# Nanobody substitutions against a RelE/ParE family toxin

The target is a type II toxin-antitoxin system RelE/ParE family toxin from Pasteurellaceae.

Target sequence: MRIFKTKAFNKFAQKNHILDSELLEAVVRAEQGLIDTDLGGAIIKQRIAREGQGRSGGFRSFIFYRINENSYFVAGISKNARNNISAQELAALKKLAKAYAALTPQQIELQIQNRLFIEVLPEGKHE

Starting nanobody, numbered sequentially: EVQLVESGGGVVQPGGSLRLSCVASRITSIVDERAWYRQTPGNQRDWLATIIEQVPPEYADSVKGRFTVSRDNAKNTVYLQMNSLRPEDTALYYCRDDVKKYWGQGTLVTVSS

A model of the two together, with the target as the first chain:
Amino acid sequence: MRIFKTKAFNKFAQKNHILDSELLEAVVRAEQGLIDTDLGGAIIKQRIAREGQGRSGGFRSFIFYRINENSYFVAGISKNARNNISAQELAALKKLAKAYAALTPQQIELQIQNRLFIEVLPEGKHE
Amino acid sequence: EVQLVESGGGVVQPGGSLRLSCVASRITSIVDERAWYRQTPGNQRDWLATIIEQVPPEYADSVKGRFTVSRDNAKNTVYLQMNSLRPEDTALYYCRDDVKKYWGQGTLVTVSS
């Protein structure tokens, strides 16, 4: 399974000092069946475990989970800024997930070439 | 509060082109979904096109092939490139934030010889 950040999520991650290793950990938990919230339509919400001390909470990520063998970090929220998303926002995520499911491999590759999808490196690379 | 501002409308001859802009003052939704509509007097607003994030836009059949939507995320701006304009394209053109359901003020396009 390939894992991506959208450009928008990458900006959120950089602003908040969220490491690719912390994103991988959230997906590993989902692969083990440890999903914080299943929103339906191949959308999950996962907390991002952070190593820092002294913050009141972590970040929550919205992931298009296992769409055509890919997973995508598409949006994040700070717990301090918001507790949840609106029904209108969830409907928009579901519409976007359907659009992602319809992307061809060539369209996905174009998104990577244009740096609109940024691959999160898989763990366990050898050699 | 989010505000949407359309611009780029004007008077153009049939067969001409115009580029409309929709600038958002800020993006507060976790998904940026914007749409273009147009309205003639006495009629409802007609949907023209939708762009959601960076995925390929969708178009109404009436404008497919002539109109193109694009975005510049650095400026929070969505564009409508209108080519091969016809007198029936004369309308007030609106941008909408389809997540929060906000409308812009509109920009007038007049296609006349």
């Amino acid at each position: 399974m390939r894992i991506f950040k959208t450009k928008a999520f990458n900006k959120f991650a950089q602003k908040n000092h969220i490491l690719d290793s912390e994103l991988l950990e959230a997906v590993v938990r989902a692969e083990q069946g440890l999903i914080d919230t299943d929103l339906g339509g191949a959308i999950i919400k996962q907390r991002i475990a952070r190593e820092g001390q002294g913050r009141s909470g972590g970040f929550r990520s919205f992931i298009f989970y296992r769409i055509n063998e890919n997973s995508y970090f598409v949006a994040g929220i700070s717990k301090n800024a918001r507790n949840n998303i609106s029904a209108q926002e969830l409907a928009a995520l579901k519409k976007l997930a359907k659009a992602y499911a319809a992307l061809t491999p060539q369209q996905i590759e174009l998104q990577i070439q244009n740096r609109l999808f940024i691959e999160v490196l898989p763990e366990g690379k050898h050699e | 509060e989010v505000q949407l501002v359309e611009s780029g409308g004007g008077v153009v001859q049939p067969g001409g082109s115009l580029r409309l802009s929709c600038v958002a003052s800020r993006i507060t939704s976790i998904v940026d979904e914007r749409a273009w509509y147009r309205q003639t007097p006495g009629n409802q607003r007609d949907w023209l096109a939708t762009i959601i994030e960076q995925v390929p836009p969708e178009y109404a059949d009436s404008v497919k092939g002539r109109f193109t939507v694009s975005r510049d995320n650095a400026k929070n701006t969505v564009y409508l490139q209108m080519n091969s304009l016809r007198p029936e394209d004369t309308a007030l053109y609106y941008c909408r934030d389809d997540v929060k359901k906000y409308w812009g003020q509109g920009t007038l396009v007049t296609v006349s010889s």

All structures and outcomes here were computed, and none was tested by experiment.

## CDR1 and CDR2

Changing valine 31 to tyrosine in CDR1 likely made the nanobody a far looser binder than the starting design. Val31 had rested against the target's Ala92 and Leu93, whereas the mutant could not be placed reliably. The aromatic ring may have been too bulky for that helix surface.

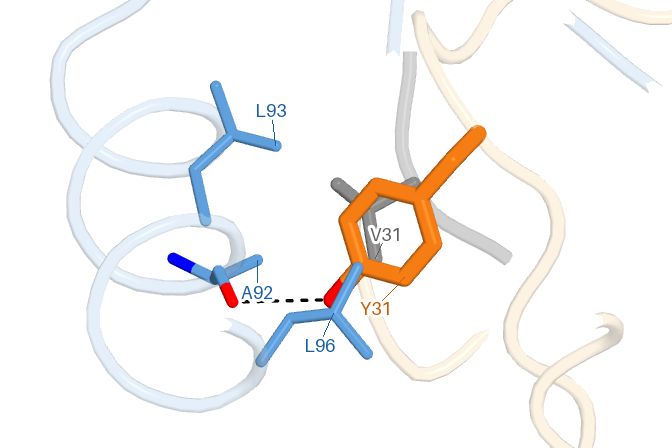
Valine 31 to tyrosine beside the target's Ala92, Leu93 and Leu96, with the old side chain gray, the new one orange and target residues blue. Throughout, dashed lines are the polar contacts of just the one model drawn; the discussion ignores those that don't recur across predictions.

Glutamine 54 to leucine, in CDR2, left the predicted binding advantage with the starting design. Leucine still touched the target's Leu116 but lost the backbone hydrogen bond to Gln111. A greasy side chain may have shifted the loop away from this polar partner.

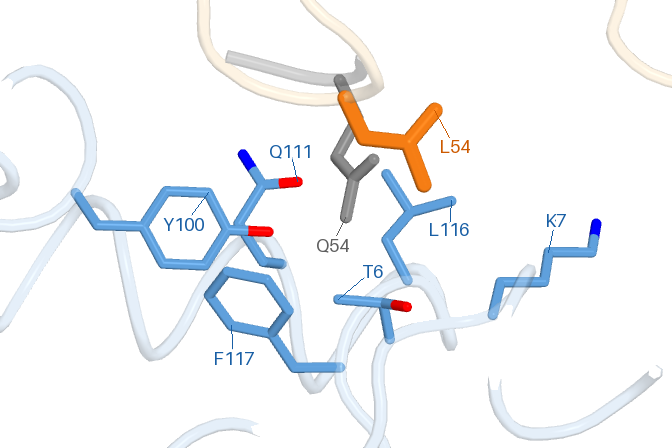
Glutamine 54 to leucine near the target's Gln111 and Leu116.

With serine 29 to leucine in CDR1, the modelled hold on the target loosened. Serine had only grazed the target's Glu89, and leucine found no lasting partner. Neighboring Ile30 lost its contact with the target's Phe62 and its backbone hydrogen bond to Glu89, while the binder's Val55 left the target's Leu96. The cost therefore seemed indirect.

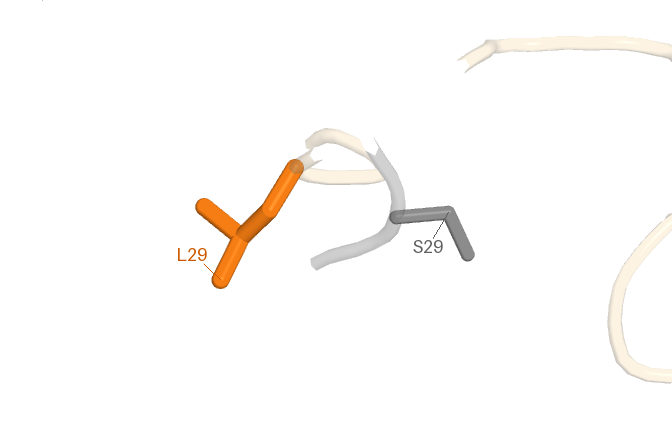
Serine 29 to leucine, with the earlier binder overlaid on the new pose.

Glutamine 54 to aspartate left the predicted hold tighter, and this mutant became the best design so far. Like glutamine, aspartate touched the target's Leu116 and made a backbone hydrogen bond to Gln111. These unchanged contacts did not explain the gain.

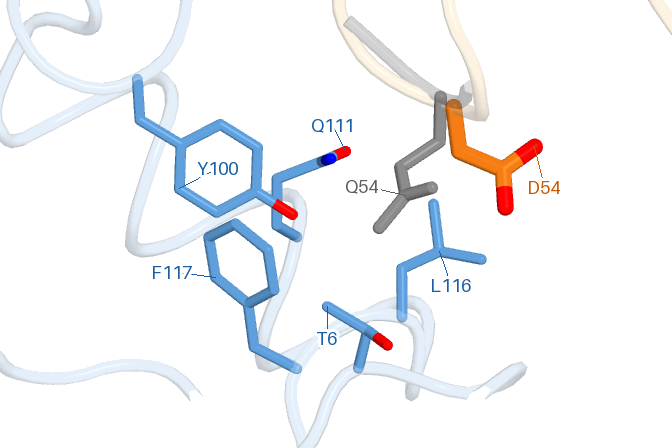
Glutamine 54 to aspartate near the target's Thr6, Gln111 and Leu116.

## The target's helix from Gln88 to Tyr100

Valine 99 to isoleucine, in CDR3, likely weakened binding relative to the best design so far. Valine had lain against the target's Gln88 and Glu89, with a backbone hydrogen bond to Gln88. Isoleucine touched Gln88 and Ala92 but gave up both Glu89 and that bond, suggesting that the extra carbon displaced the loop.

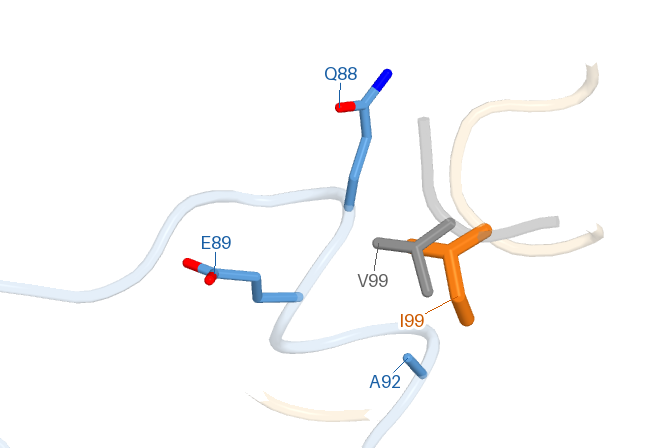
Valine 99 to isoleucine beside the target's Gln88, Glu89 and Ala92.

Valine 55 to isoleucine, in CDR2, tied with the best design so far in predicted binding and was not kept. Of valine's target partners, Leu96, Ala99 and Tyr100, isoleucine retained only Tyr100, and the binder's Pro56 lost the target's Leu103. Fewer contacts did not translate into a clear penalty.

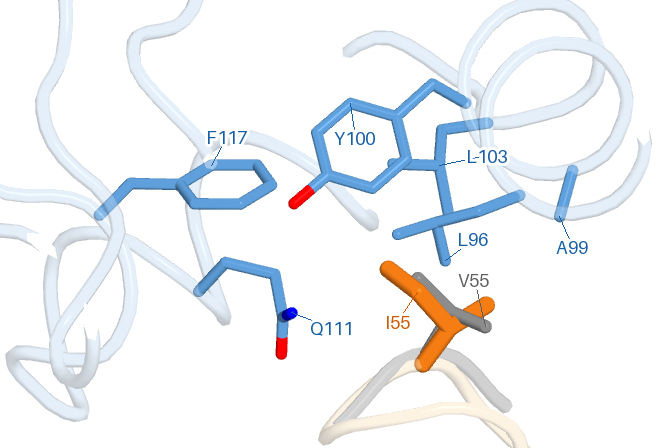
Valine 55 to isoleucine among the target's Leu96, Ala99, Tyr100 and Leu103.

With isoleucine 52 to tyrosine in CDR2, the computed hold tightened, and the substitution was carried forward with Asp54. Isoleucine had touched the target's Lys95 and Leu96; tyrosine covered Leu96 and Ala99. The binder's Asp54 now met the target's Thr6 and hydrogen-bonded to the backbone of Ala8, while Val55 reached the target's Phe117.

The ring seemed to reseat CDR2, apparently outweighing losses elsewhere: Val31 left the target's Ala92 and Leu93, and Glu33 lost its salt bridge to the target's Lys95.

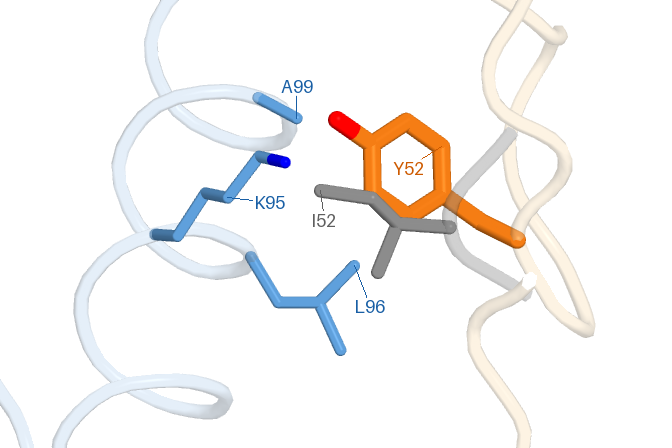
Isoleucine 52 to tyrosine beside the target's Lys95, Leu96 and Ala99.

## Along CDR1

Isoleucine 30 to arginine left the expected hold far looser than in the best design so far. Ile30 had nestled among the target's Phe62, Ala75, Ile85, Glu89 and Leu93, its backbone hydrogen-bonded to Glu89. The mutant had no dependable pose, plausibly because a long, charged side chain suited this largely hydrophobic pocket poorly.

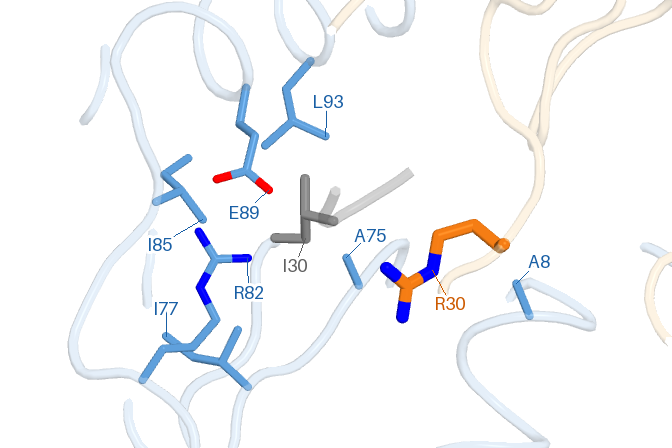
Isoleucine 30 to arginine, overlaid on the earlier pose near the target's Ala75, Ile85, Glu89 and Leu93.

Glutamate 33 to aspartate likely made the nanobody a much looser binder. Glutamate had merely brushed the target's Ala92 and Leu96, and aspartate brushed only Ala92. Yet Ile30 lost the target's Phe62, Asp54 its bond to the target's Ala8, and Val55 the target's Phe117. Shortening this side chain may have disturbed how both loops sat.

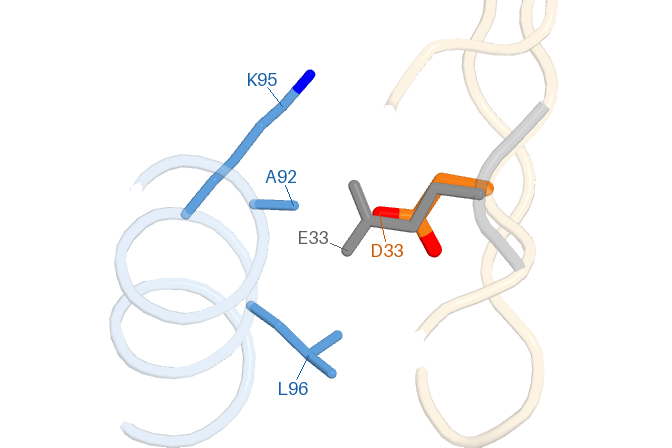
Glutamate 33 to aspartate near the target's Ala92, Lys95 and Leu96.

Threonine 28 to aspartate drew level with the best design so far in predicted binding and was set aside. Both residues only skimmed the target's Arg82 and Glu89, and the new charge formed no salt bridge.

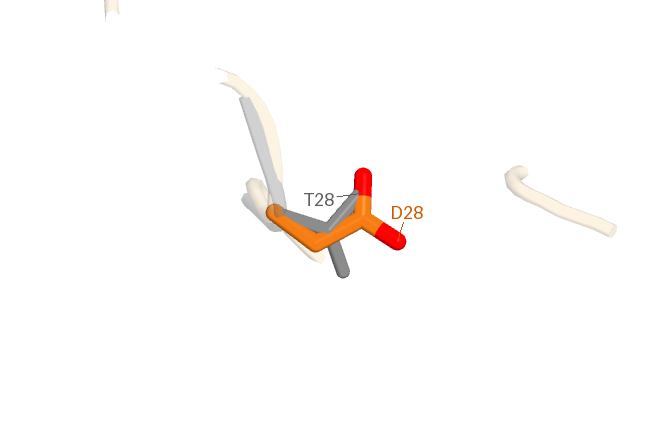
Threonine 28 to aspartate, with no target residue close enough to draw.

## Contacts across the three loops

With proline 56 to threonine in CDR2, the modelled hold loosened sharply. Proline had leaned on the target's Leu103 and Gln111, and the mutant's position became uncertain. Proline's ring restricts the backbone, so it may have supplied loop shape as well as packing.

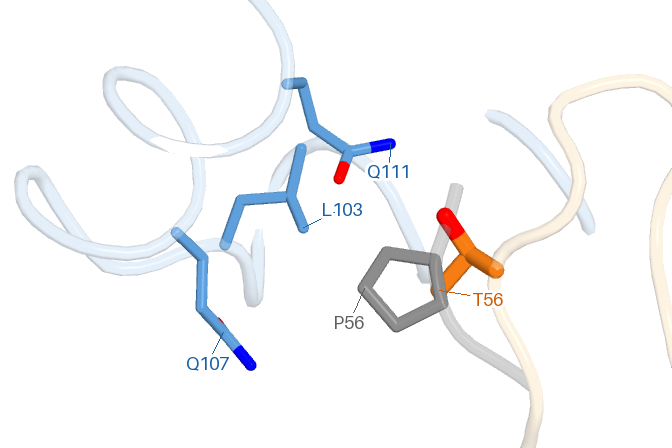
Proline 56 to threonine, overlaid on the earlier pose near the target's Leu103, Gln107 and Gln111.

Valine 99 to leucine left the predicted hold far looser than in the best design so far. In that design, valine sat against the target's Glu89 and Ala92; with leucine, no trustworthy pose emerged. Together with the isoleucine mutant, this suggested little room for a larger side chain.

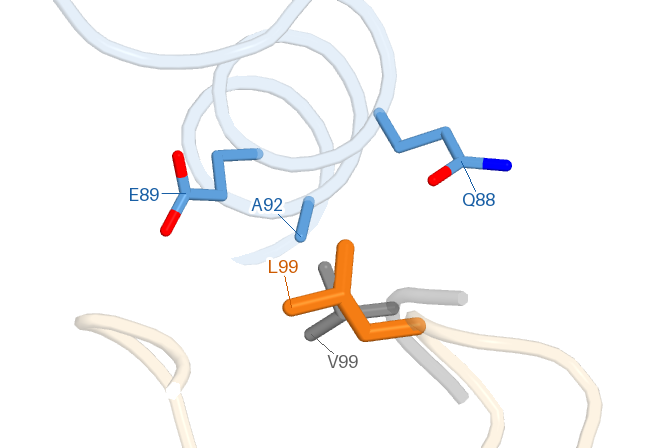
Valine 99 to leucine beside the target's Gln88, Glu89 and Ala92.

Threonine 28 to glutamate likely made binding neither tighter nor looser, so threonine stayed. Despite its longer reach, glutamate also made only glancing contact with the target's Arg82 and Glu89, as expected of a peripheral position.

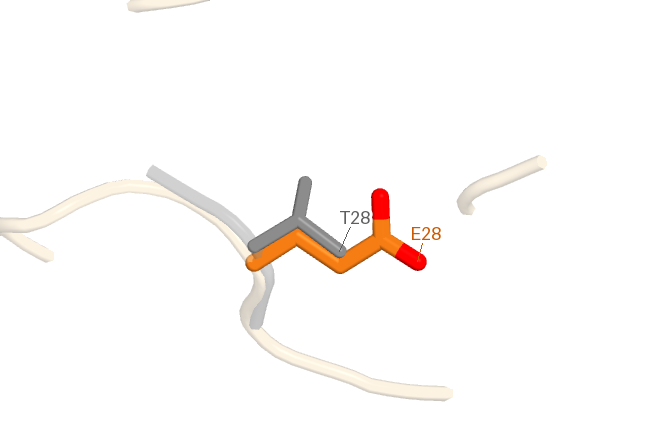
Threonine 28 to glutamate, with no target residue near enough to show.

Aspartate 54 to isoleucine gave the best design so far a large predicted binding advantage over the mutant. Aspartate had touched the target's Thr6 and Lys7 and hydrogen-bonded to Thr6, Ala8 and Gln111. Isoleucine packed against Thr6, Tyr100, Gln111, Leu116 and Phe117 but made none of those bonds.

Neighboring CDR2 contacts were reshuffled, and the binder's Lys100 came near the target's like-charged Arg82. As leucine had also suggested, hydrophobic packing seemed a poor replacement for hydrogen bonding here.

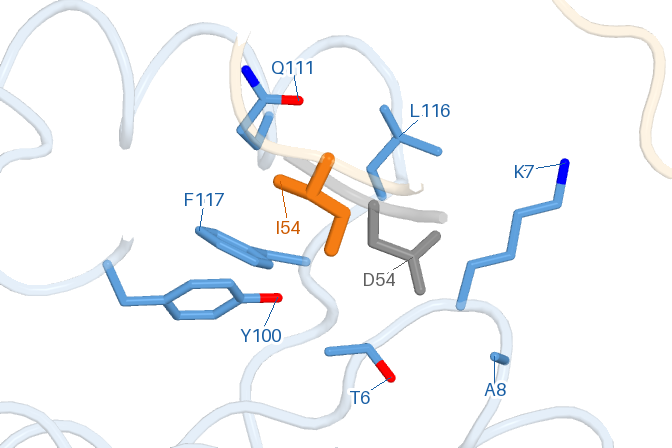
Aspartate 54 to isoleucine among the target's Thr6, Ala8, Gln111, Leu116 and Phe117.

With lysine 100 to glutamate in CDR3, the computed hold was essentially unchanged, and lysine was retained. Lysine had grazed the target's Gln88, while glutamate sat near the like-charged Glu89. Solvent may have softened any repulsion.

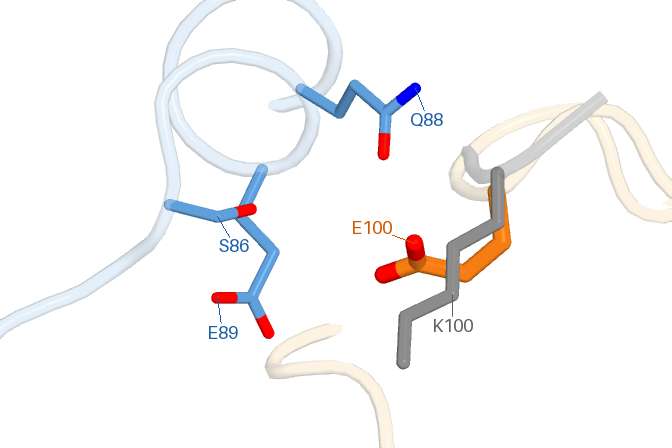
Lysine 100 to glutamate near the target's Ser86, Gln88 and Glu89.

Valine 55 to isoleucine, now alongside Tyr52, left the predicted hold tighter and gave a new best design so far. Valine had touched the target's Tyr100 and Phe117; isoleucine added Leu96, Ala99 and Leu103, although Tyr52 ceded Ala99 and Pro56 ceded Leu103. The same substitution had tied earlier, so Tyr52 probably positioned the loop to make use of the extra carbon.

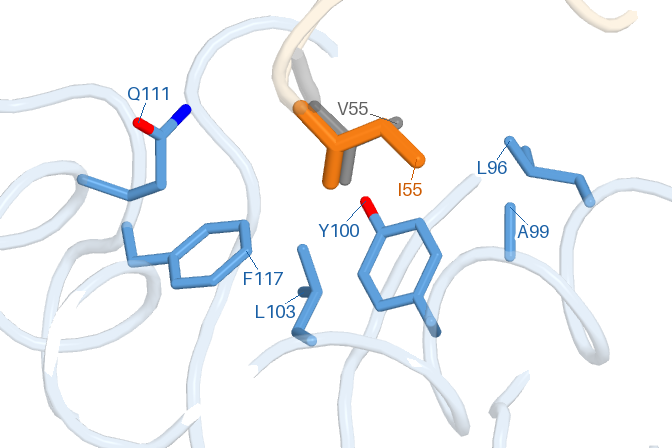
Valine 55 to isoleucine among the target's Leu96, Ala99, Tyr100, Leu103 and Phe117.

Glutamate 53 to lysine, in CDR2, likely made a looser binder than the best design so far and was dropped. Either residue scarcely reached the target's Ala8. The binder's Ser29, Val31 and Tyr52 gained the target's Glu89, Leu93 and Ala99, respectively, but Ile30 lost Leu93. These mixed shifts offered no clear explanation.

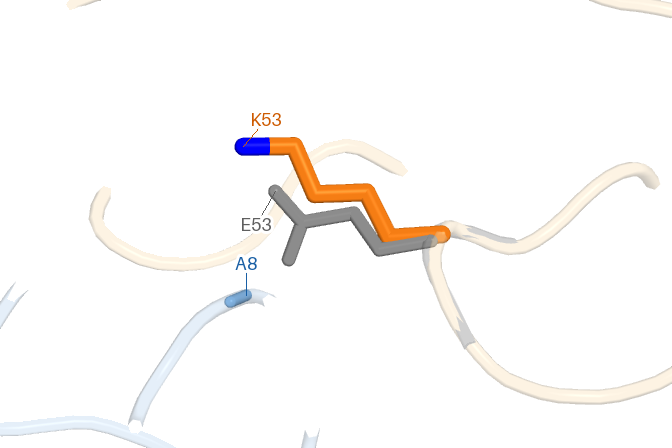
Glutamate 53 to lysine near the target's Ala8.

## The interface as a whole

The best design overall combined isoleucine 52 to tyrosine, glutamine 54 to aspartate and valine 55 to isoleucine. It had a confidently modelled interface and was predicted to bind far better than the starting nanobody.

Final sequence: EVQLVESGGGVVQPGGSLRLSCVASRITSIVDERAWYRQTPGNQRDWLATIYEDIPPEYADSVKGRFTVSRDNAKNTVYLQMNSLRPEDTALYYCRDDVKKYWGQGTLVTVSS

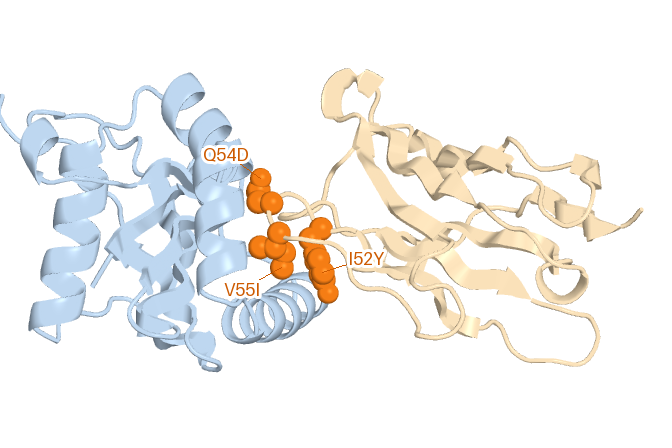
The final complex, with the target pale blue, the binder pale orange and the substituted side chains as orange spheres.

The predictions favored hydrophobic anchors at two sites: the binder's Ile30 in the target pocket lined by Phe62, Ala75, Ile85 and Leu93, and its Ile55 against the target's Leu96, Ala99, Tyr100, Leu103 and Phe117. In CDR2 they also favored an aromatic Tyr52 on the target's Leu96, a rigid Pro56 against Gln111, and a short, polar Asp54 hydrogen-bonding to Thr6, Ala8 and Gln111. In CDR3, a compact Val99 fitted against the target's Glu89 and Ala92, while Asp98, never varied, formed a salt bridge with Lys95.

The predictions disfavored bulkier residues at binder positions 29, 31 and 99, arginine at 30, a shorter acid at 33, lysine at 53, hydrophobic residues at 54 and threonine at 56. Acidic side chains at the peripheral positions 28 and 100 offered no predicted benefit.